Editing a minibinder against ribosomal protein L7A

A lysine projects from a helix at this binding site, offering both a charged tip and a long hydrocarbon stem. It belongs to the target, large subunit ribosomal protein L7A from Bacillales, and the binder facing it is a helical minibinder of 82 residues. All structures and outcomes here are computed, and none is measured.

Target sequence: MSYEKVAQANQSIIIGAKQVIKSIKHGDALEVVVAENAERRITDKVLKAANDYDVPITFVESMKKLGEASGIDVGAAAVAINK

Starting binder: SEEEEEIIDYFYMLFPPPESEKEKEILEEVRKEFLNFLKTKDVKGAFEKIKSKASKSKRLSKYFEVFKNDILEVFIEVAKRN

This is the structural model for those sequences.
């Protein structure tokens, strides 16, 4: 279900933890999807940014599946669905 | 140092956890290039070295190609702080 929301988002999606954090801090992110098997050091930073800026967080289990849902050829630790 | 912690954070944001011993070795070399950038501030040099090292693995090369513009952005942003 959460992967499908990412796959069906035809509006701006932002892929990768660095750009997701930037999108959160700029007020552009409607919600964030984080992969549970990504590096904890990085998922913690995404979670802190999302909590600090009151952006909803959804967890999914797999970087690989999140990357596939986002239309890229690699795994993704985080994706934002932008306004 | 704070700069070292920050640039290592960017490395972890841009490259995946290793899935093999070969990947572990390549990723350590890439991580060292992120750290070495703090001394050199050579954006093109660091970018080309990371591209070369990632090319040793098909999977890591794909990560480089997907995120190469983010890698450049990191190095440009870090270089601007001095």
């Amino acid at each position: 279900m959460s992967y499908e929301k990412v796959a069906q988002a035809n509006q701006s999606i932002i892929i990768g933890a660095k750009q997701v954090i930037k999108s959160i801090k700029h007020g552009d992110a409607l919600e964030v999807v984080v992969a549970e098997n990504a590096e904890r050091r990085i998922t913690d930073k995404v979670l802190k940014a999302a909590n600090d800026y009151d952006v909803p967080i959804t967890f999914v289990e797999s970087m690989k599946k999140l990357g596939e849902a986002s239309g890229i050829d690699v795994g993704a630790a985080a994706v934002a669905i932008n306004k | 140092s704070e700069e070292e912690e920050e640039i290592i954070d960017y490395f972890y944001m841009l490259f995946p956890p290793p899935e093999s011993e070969k990947e572990k070795e390549i990723l350590e070399e890439v991580r060292k290039e992120f750290l070495n950038f703090l001394k050199t501030k050579d954006v093109k040099g660091a970018f080309e070295k990371i591209k070369s090292k990632a090319s040793k693995s098909k999977r890591l090369s794909k990560y480089f190609e997907v995120f190469k513009n983010d890698i450049l952005e990191v190095f440009i942003e870090v270089a601007k702080r001095n």

The lysine is target Lys18. At the start, binder Tyr10, Met13 and Val74 rest against it, while binder Glu73 and Glu77 pair with its charge. The binder's first helix also meets target Glu39, Arg41, Ile42 and Lys45, and its fourth helix runs from the target's Asp73 to Gly75 loop across to Gln19 and Lys22. Each step edits the running best, initially this design.

Step 1. Should Y12L be made, recognition of the target is predicted to deteriorate sharply. Binder Tyr12, in the first helix, lies against target Glu39, Arg41 and Ile42, and with leucine there the binder cannot be placed reliably. Losing the broad ring may cost useful surface, but there are no dependable new contacts to check this against. The edit is dropped.

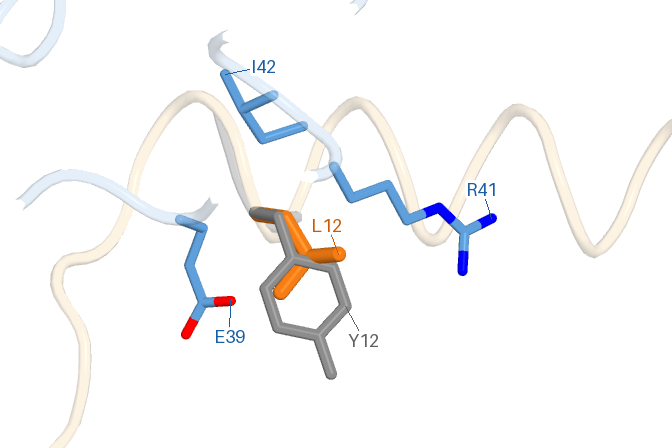
Y12L beside target Glu39, Arg41 and Ile42, with the old side chain in gray, the new one in orange and target residues in blue. Dashes in these pictures mark polar contacts in a single prediction; the discussion ignores those that don't recur across predictions.

Step 2. Were the binder to take on I8E, D9W and F67Y, the expected result would be a large loss of binding. Binder Asp9 forms salt bridges with target Arg41 and Lys45. Tryptophan touches both, along with target Ile21 and Ile42, and hydrogen bonds to the Arg41 backbone, but carries no charge. Binder position 8 loses its faint touch on Arg41, and position 67, in the fourth helix, trades contact with target Gly16 for a hydrogen bond to the Gly75 backbone. The binder shifts, and its Tyr12 leaves target Ile42. Bulk in place of charge pairing is a plausible cause, though not isolated. The starting design stays.

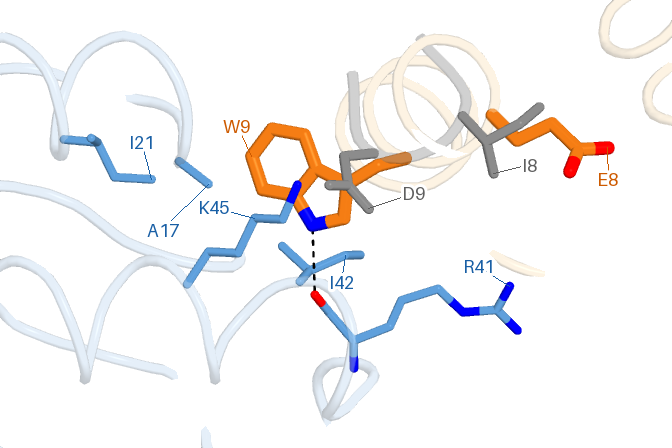
D9W and I8E, with target Ala17, Ile21, Arg41, Ile42 and Lys45.

Step 3. Bottom line on I8Y, D70F and E77W: much poorer predicted binding. Binder Ile8 only grazes target Arg41, but Asp70 hydrogen bonds to target Gln19 and Glu77 pairs with target Lys18. The variant finds no trustworthy placement. Large aromatics may be poor substitutes for acids on this polar patch, and the set is discarded.

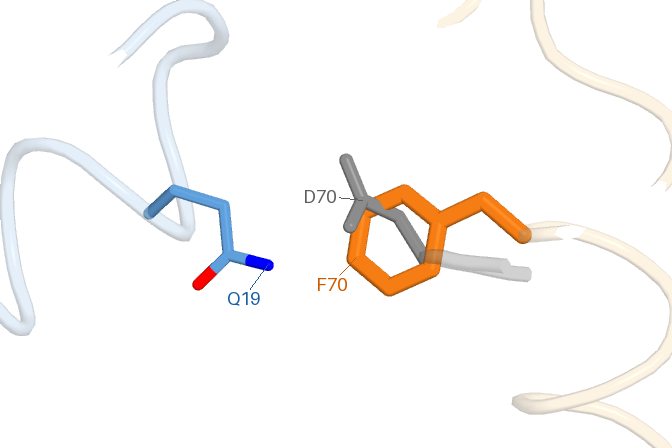
D70F and target Gln19.

Step 4. Per the model, V74A enhances recognition of the target. Binder Val74, in the fourth helix, sits against target Lys18, and alanine does too, so the contacts do not explain the gain. Alanine favors helices more than the branched valine does and may leave the lysine more room. V74A enters the running best.

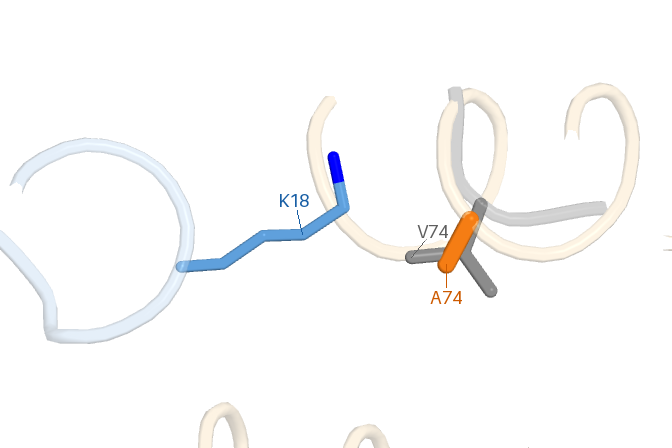
Binder edit V74A and target Lys18.

Step 5. The modelled affinity conferred by I8E and Y12L exceeds that of the running best. Binder Leu12 meets target Glu39, Arg41 and Ile42 just as tyrosine does, and Glu8, like isoleucine, only brushes Arg41. An acid near that arginine may help electrostatically. Y12L alone fares badly in step 1, so its effect seems to depend on context, whether Glu8, Ala74 or both. Both edits are carried forward.

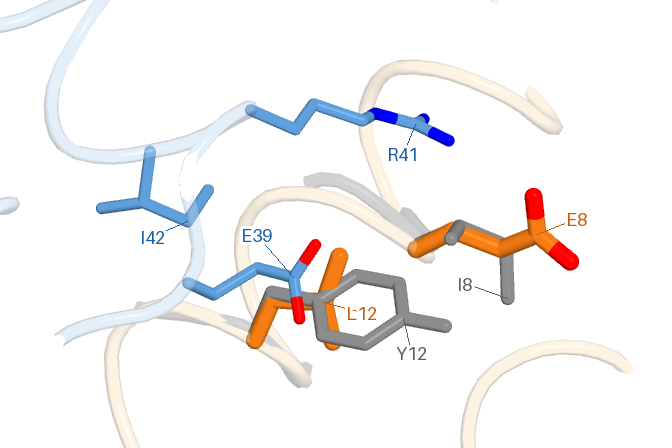
Y12L and I8E, with target Glu39, Arg41 and Ile42.

Step 6. Should E5D, M13Y and P17V be made, computed recognition falls steeply. In the running best, the backbone of binder Glu5 hydrogen bonds to target Arg41, Met13 nestles among target Ala17, Lys18 and Ile42, and the loop residue Pro17 skims target Met63. No reliable complex emerges after the edits. A rigid tyrosine may not fit where flexible methionine does, although losing the proline could also reshape the loop. None is kept.

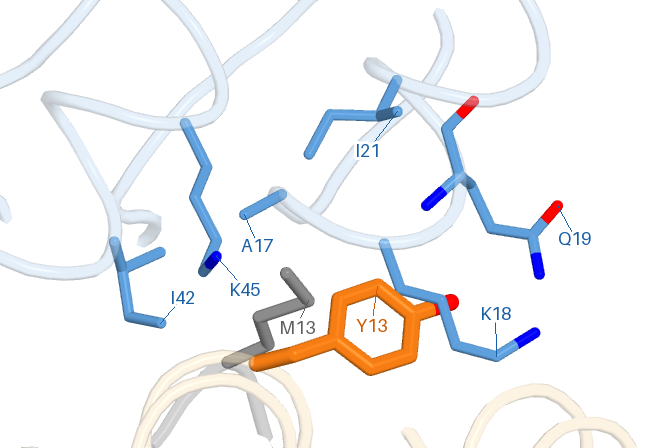
M13Y laid onto the earlier design's pose, with target Ala17, Lys18, Gln19, Ile21, Ile42 and Lys45.

Step 7. Were the binder to take on K32Q and R81Q, the prediction would be a severe loss of binding. Neither binder Lys32, in the second helix, nor Arg81, near the chain's end, has a lasting contact with the target, yet the variant's placement becomes uncertain. The interface offers no explanation, and both residues stay as they are.

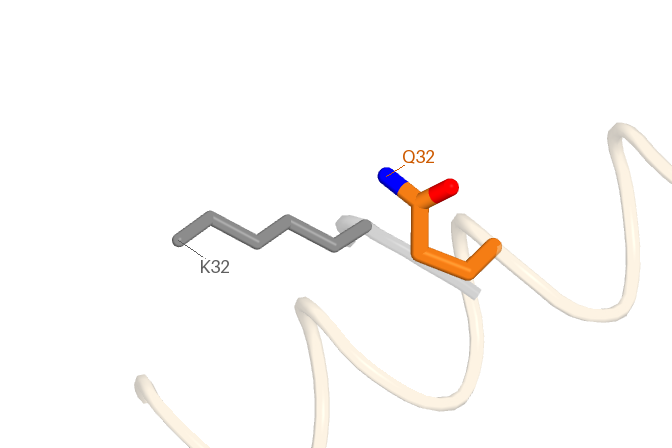
K32Q, with no target residue near enough to draw.

Step 8. Bottom line on L14P: far weaker modelled binding. Binder position 14 has no stable hold on the target with either residue. However, proline lacks the backbone hydrogen a helix needs, and it probably distorts the first helix. In keeping with that, binder Glu5 loses its bond to target Arg41 and Leu12 leaves target Ile42. Binder Lys62 also stops resting on target Asp73, while Pro17 picks up target Ala38. Leucine is retained.

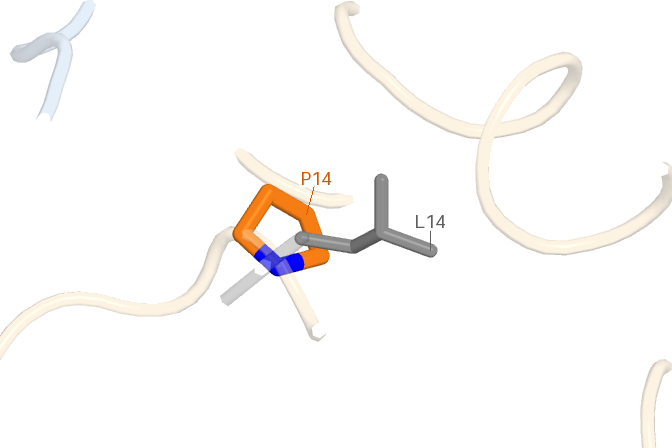
L14P, with no target residue within drawing range.

Step 9. Per the model, D9N with L12A greatly impairs recognition. Binder Asn9 still touches target Lys45 but loses the salt bridges to it and to Arg41. Binder Ala12 reaches target Ile42 but no longer Glu39 or Arg41. Binder Met13 gains contact with Lys45, while the Glu5 backbone lets go of Arg41. Both edits loosen the hold around the target arginine, so either could be responsible. The pair is set aside.

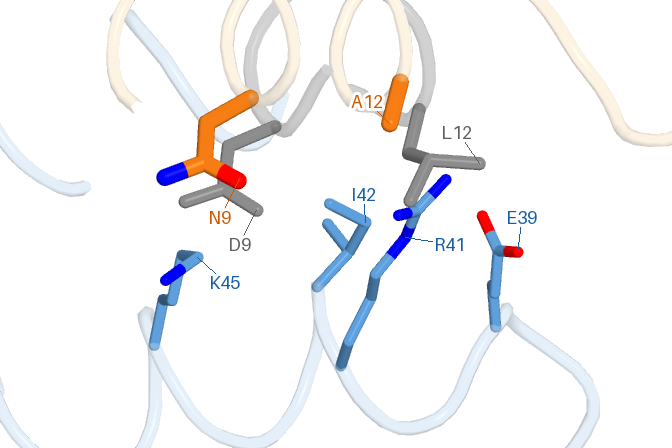
D9N and L12A, with target Glu39, Arg41, Ile42 and Lys45.

Step 10. The predicted affinity with L12F and E73D trails that of the running best by a wide margin. Binder Phe12 keeps target Arg41 and Ile42 but gives up Glu39, which binder Pro17 now touches. Binder Glu73 forms salt bridges with target Lys18 and Lys22 and hydrogen bonds to Gln19, whereas aspartate, one carbon shorter, hardly reaches Lys18 and Gln19. This suggests that length matters as well as charge, though Phe12 may share the blame. Neither edit is adopted.

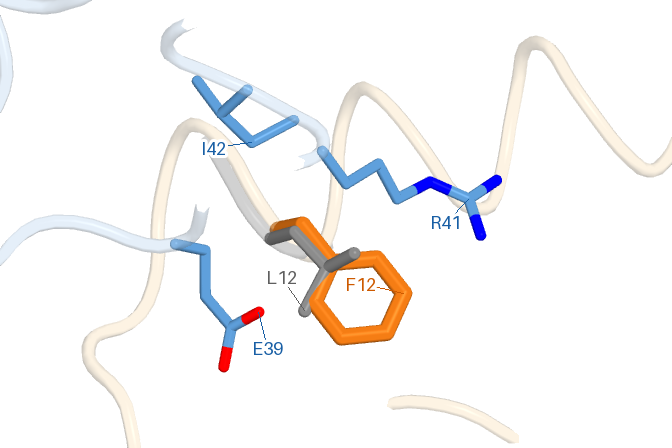
L12F, with target Glu39, Arg41 and Ile42.

Step 11. Should D70E and E73L be made, recognition is expected to worsen greatly. Binder Glu70 preserves the aspartate's hydrogen bond and close fit with target Gln19. Binder Leu73, which cannot pair with lysines, makes no lasting contact, and Ala74 comes away from target Lys18. The missing acid at 73 is the likelier cause. The running best is unchanged.

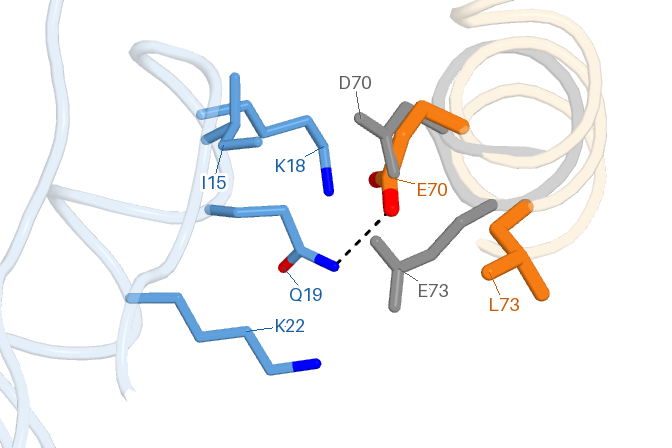
D70E and E73L, with target Ile15, Lys18, Gln19 and Lys22.

Step 12. Were the binder to take on N82Q, there would be essentially no change in predicted binding. This swaps one amide for another at the binder's tail, where neither engages the target consistently. Asn82 stays.

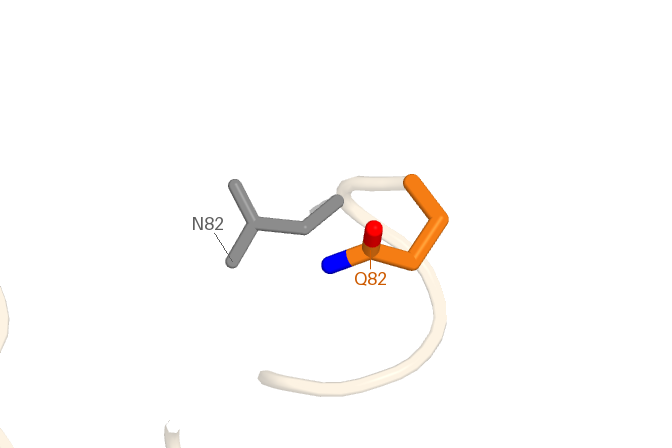
N82Q, with no target residue close enough to show.

Step 13. Bottom line on K62A, F67Y and F75L, all in the fourth helix: improved computed binding. Binder Lys62 gives up its salt bridge with target Asp73, and alanine only grazes target Val74. Binder position 67 moves from target Gly16 to Val74 and gains a hydrogen bond to the Gly75 backbone, presumably through the new hydroxyl. Binder position 75 stays off the interface. Tyr67 is an appealing explanation, but it is not isolated, and the same bond appears in the unfavorable step 2. All three edits join the running best.

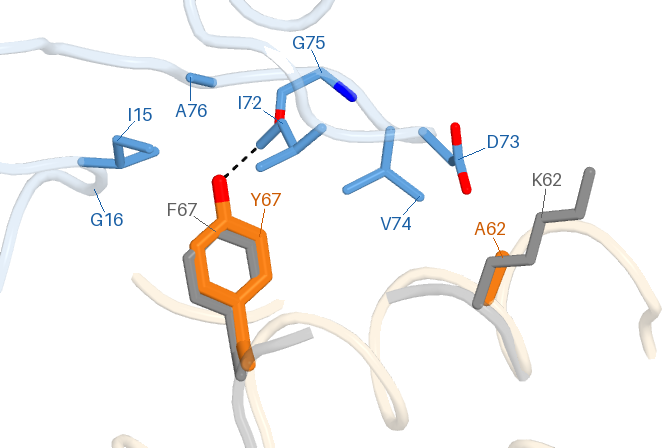
F67Y and K62A, with target Ile15, Gly16 and Ile72 through Ala76.

Step 14. Per the model, Y63L, E73H and E77Q together badly impair recognition. Binder Tyr63 lies on target Val74 and Gly75 and hydrogen bonds to the Gly75 backbone, while binder Glu73 and Glu77 now both pair with target Lys18 and Lys22. The variant has no dependable docked position. Likely this reflects the loss of the ring, its hydroxyl and the negative charges, in unknown shares. The set is dropped.

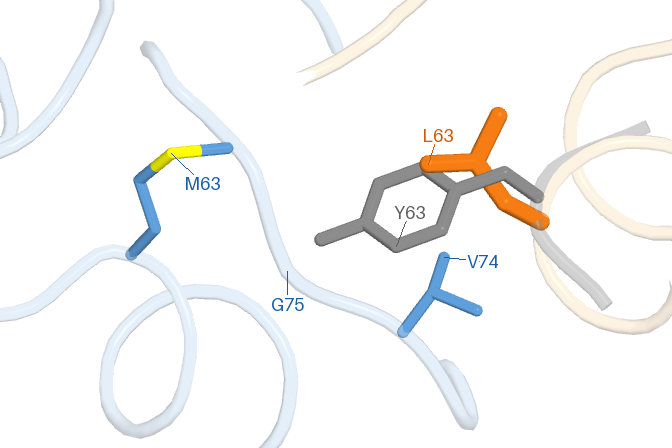
Y63L laid onto the earlier design's pose, with target Met63, Val74 and Gly75.

Step 15. The computed affinity conferred by V66F and E73A falls far short of that of the running best. Binder Phe66 keeps valine's contacts with target Ile72 and Val74 and adds Ile15, but Ala73 loses the glutamate's whole polar network. Binder Tyr67 also loses its bond to target Gly75, Ala74 its contact with target Lys18, and Glu77 its bridge to target Lys22. The added hydrophobic contact apparently cannot compensate, and the ring may itself displace the helix. Neither edit is kept.

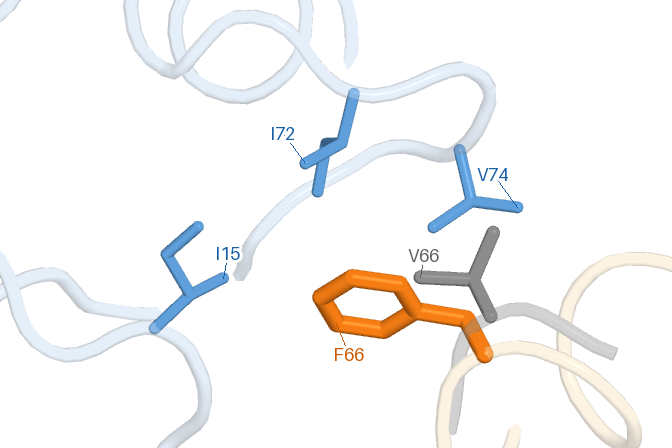
V66F, with target Ile15, Ile72 and Val74.

Step 16. Should D9S, L12E and M13H be made, modelled recognition deteriorates severely. The edits remove the binder acid facing target Arg41 and Lys45 and put polar groups where binder Leu12 and Met13 cover target Ile42. Glu12 could also repel target Glu39. These remain inferences, because the variant cannot be positioned with confidence. The running best stands.

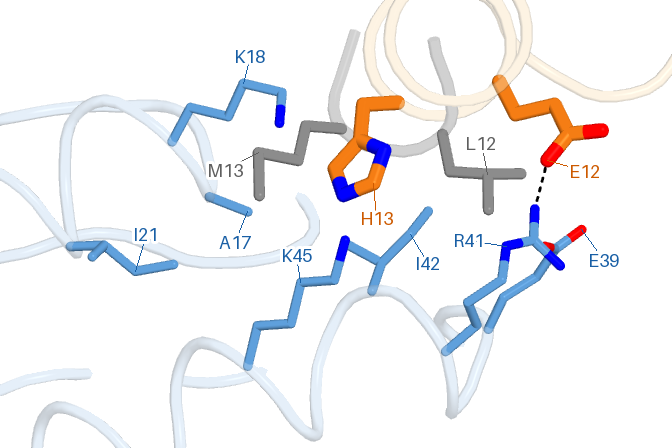
M13H and L12E, with target Ala17, Lys18, Ile21, Glu39, Arg41, Ile42 and Lys45.

Step 17. Were the binder to take on L12R and A74L, a large loss of binding would be expected. Binder Leu12 rests on target Glu39 and Ile42. Arginine keeps Ile42 and forms a salt bridge with Glu39, but brings its positive charge against target Arg41. Binder Leu74 still touches target Lys18. Elsewhere, binder Met13 gains target Lys45 and Tyr67 gains target Gly16, while Tyr63 no longer lies on target Gly75 and Tyr67 loses its bond there. Repulsion at 12 and crowding at 74 are both plausible, and the pair is discarded.

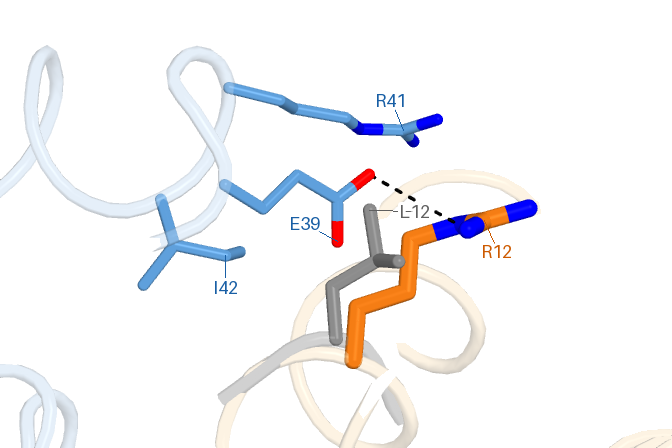
L12R, with target Glu39, Arg41 and Ile42.

Step 18. Bottom line on E5W, M13L and D70Q: much weaker predicted binding. Binder Glu5 by now only skims target Arg41, whereas Trp5 spreads over target Lys18, Ile21, Ile42 and Lys45. Binder Leu13 keeps target Ala17 and Ile42 but loses Lys18, and Gln70 bonds to the backbone of target Ile15 instead of to Gln19. Binder Glu3, Glu6 and Tyr10 gain polar links to target Lys45, Arg41 and Lys18, respectively. However, binder Glu73 loses its salt bridges and Ala74 leaves Lys18, so the first helix seems to gain at the expense of the fourth. These edits are not carried forward.

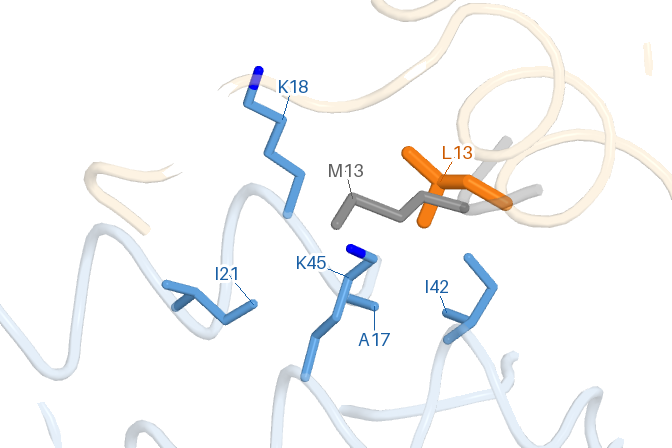
M13L, with target Ala17, Lys18, Ile21, Ile42 and Lys45.

The overall best is the design from step 13, carrying I8E, Y12L, K62A, F67Y, V74A and F75L. It is predicted to bind far better than the starting design, and its interface is modelled with confidence.

Final binder: SEEEEEIEDYFLMLFPPPESEKEKEILEEVRKEFLNFLKTKDVKGAFEKIKSKASKSKRLSAYFEVYKNDILEALIEVAKRN

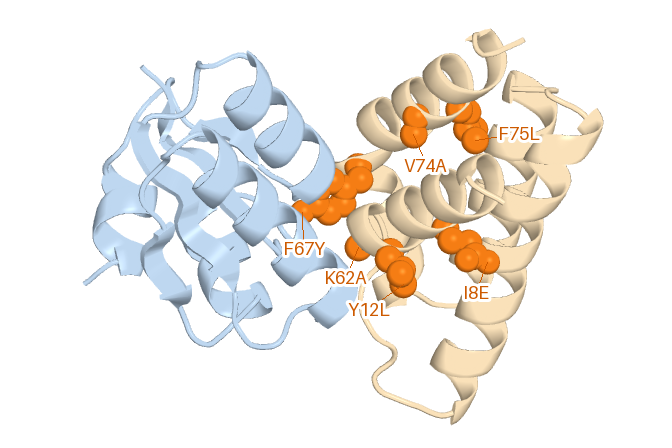
The whole final complex, with the target in pale blue, the binder in pale orange and side chains that differ from the start as orange spheres.

For this target, the predictions favor acids that reach its basic residues: binder Asp9 for target Arg41 and Lys45, and binder Glu73 and Glu77 for target Lys18 and Lys22, with binder Asp70 bonding to target Gln19. Every variant that replaces Asp9 or Glu73 fares much worse, though always alongside other edits. Around the stem of target Lys18, they favor binder Tyr10, a flexible Met13 and a small residue at 74, where alanine gives the only gain traced to a single edit. At binder position 12, a neutral leucine suits the spot beside target Glu39 and Ile42, at least with Glu8 and Ala74 present. Along the target's Ile72 to Gly75 loop, the favored design offers a compact Val66 and tyrosines at 63 and 67, which combine hydrophobic contact with hydrogen bonds to the target backbone.

The predictions argue against proline within the first helix and, less directly, against shortening or neutralizing the key acids, placing positive charge beside target Arg41, and adding bulk that wins new contacts at the cost of existing salt bridges.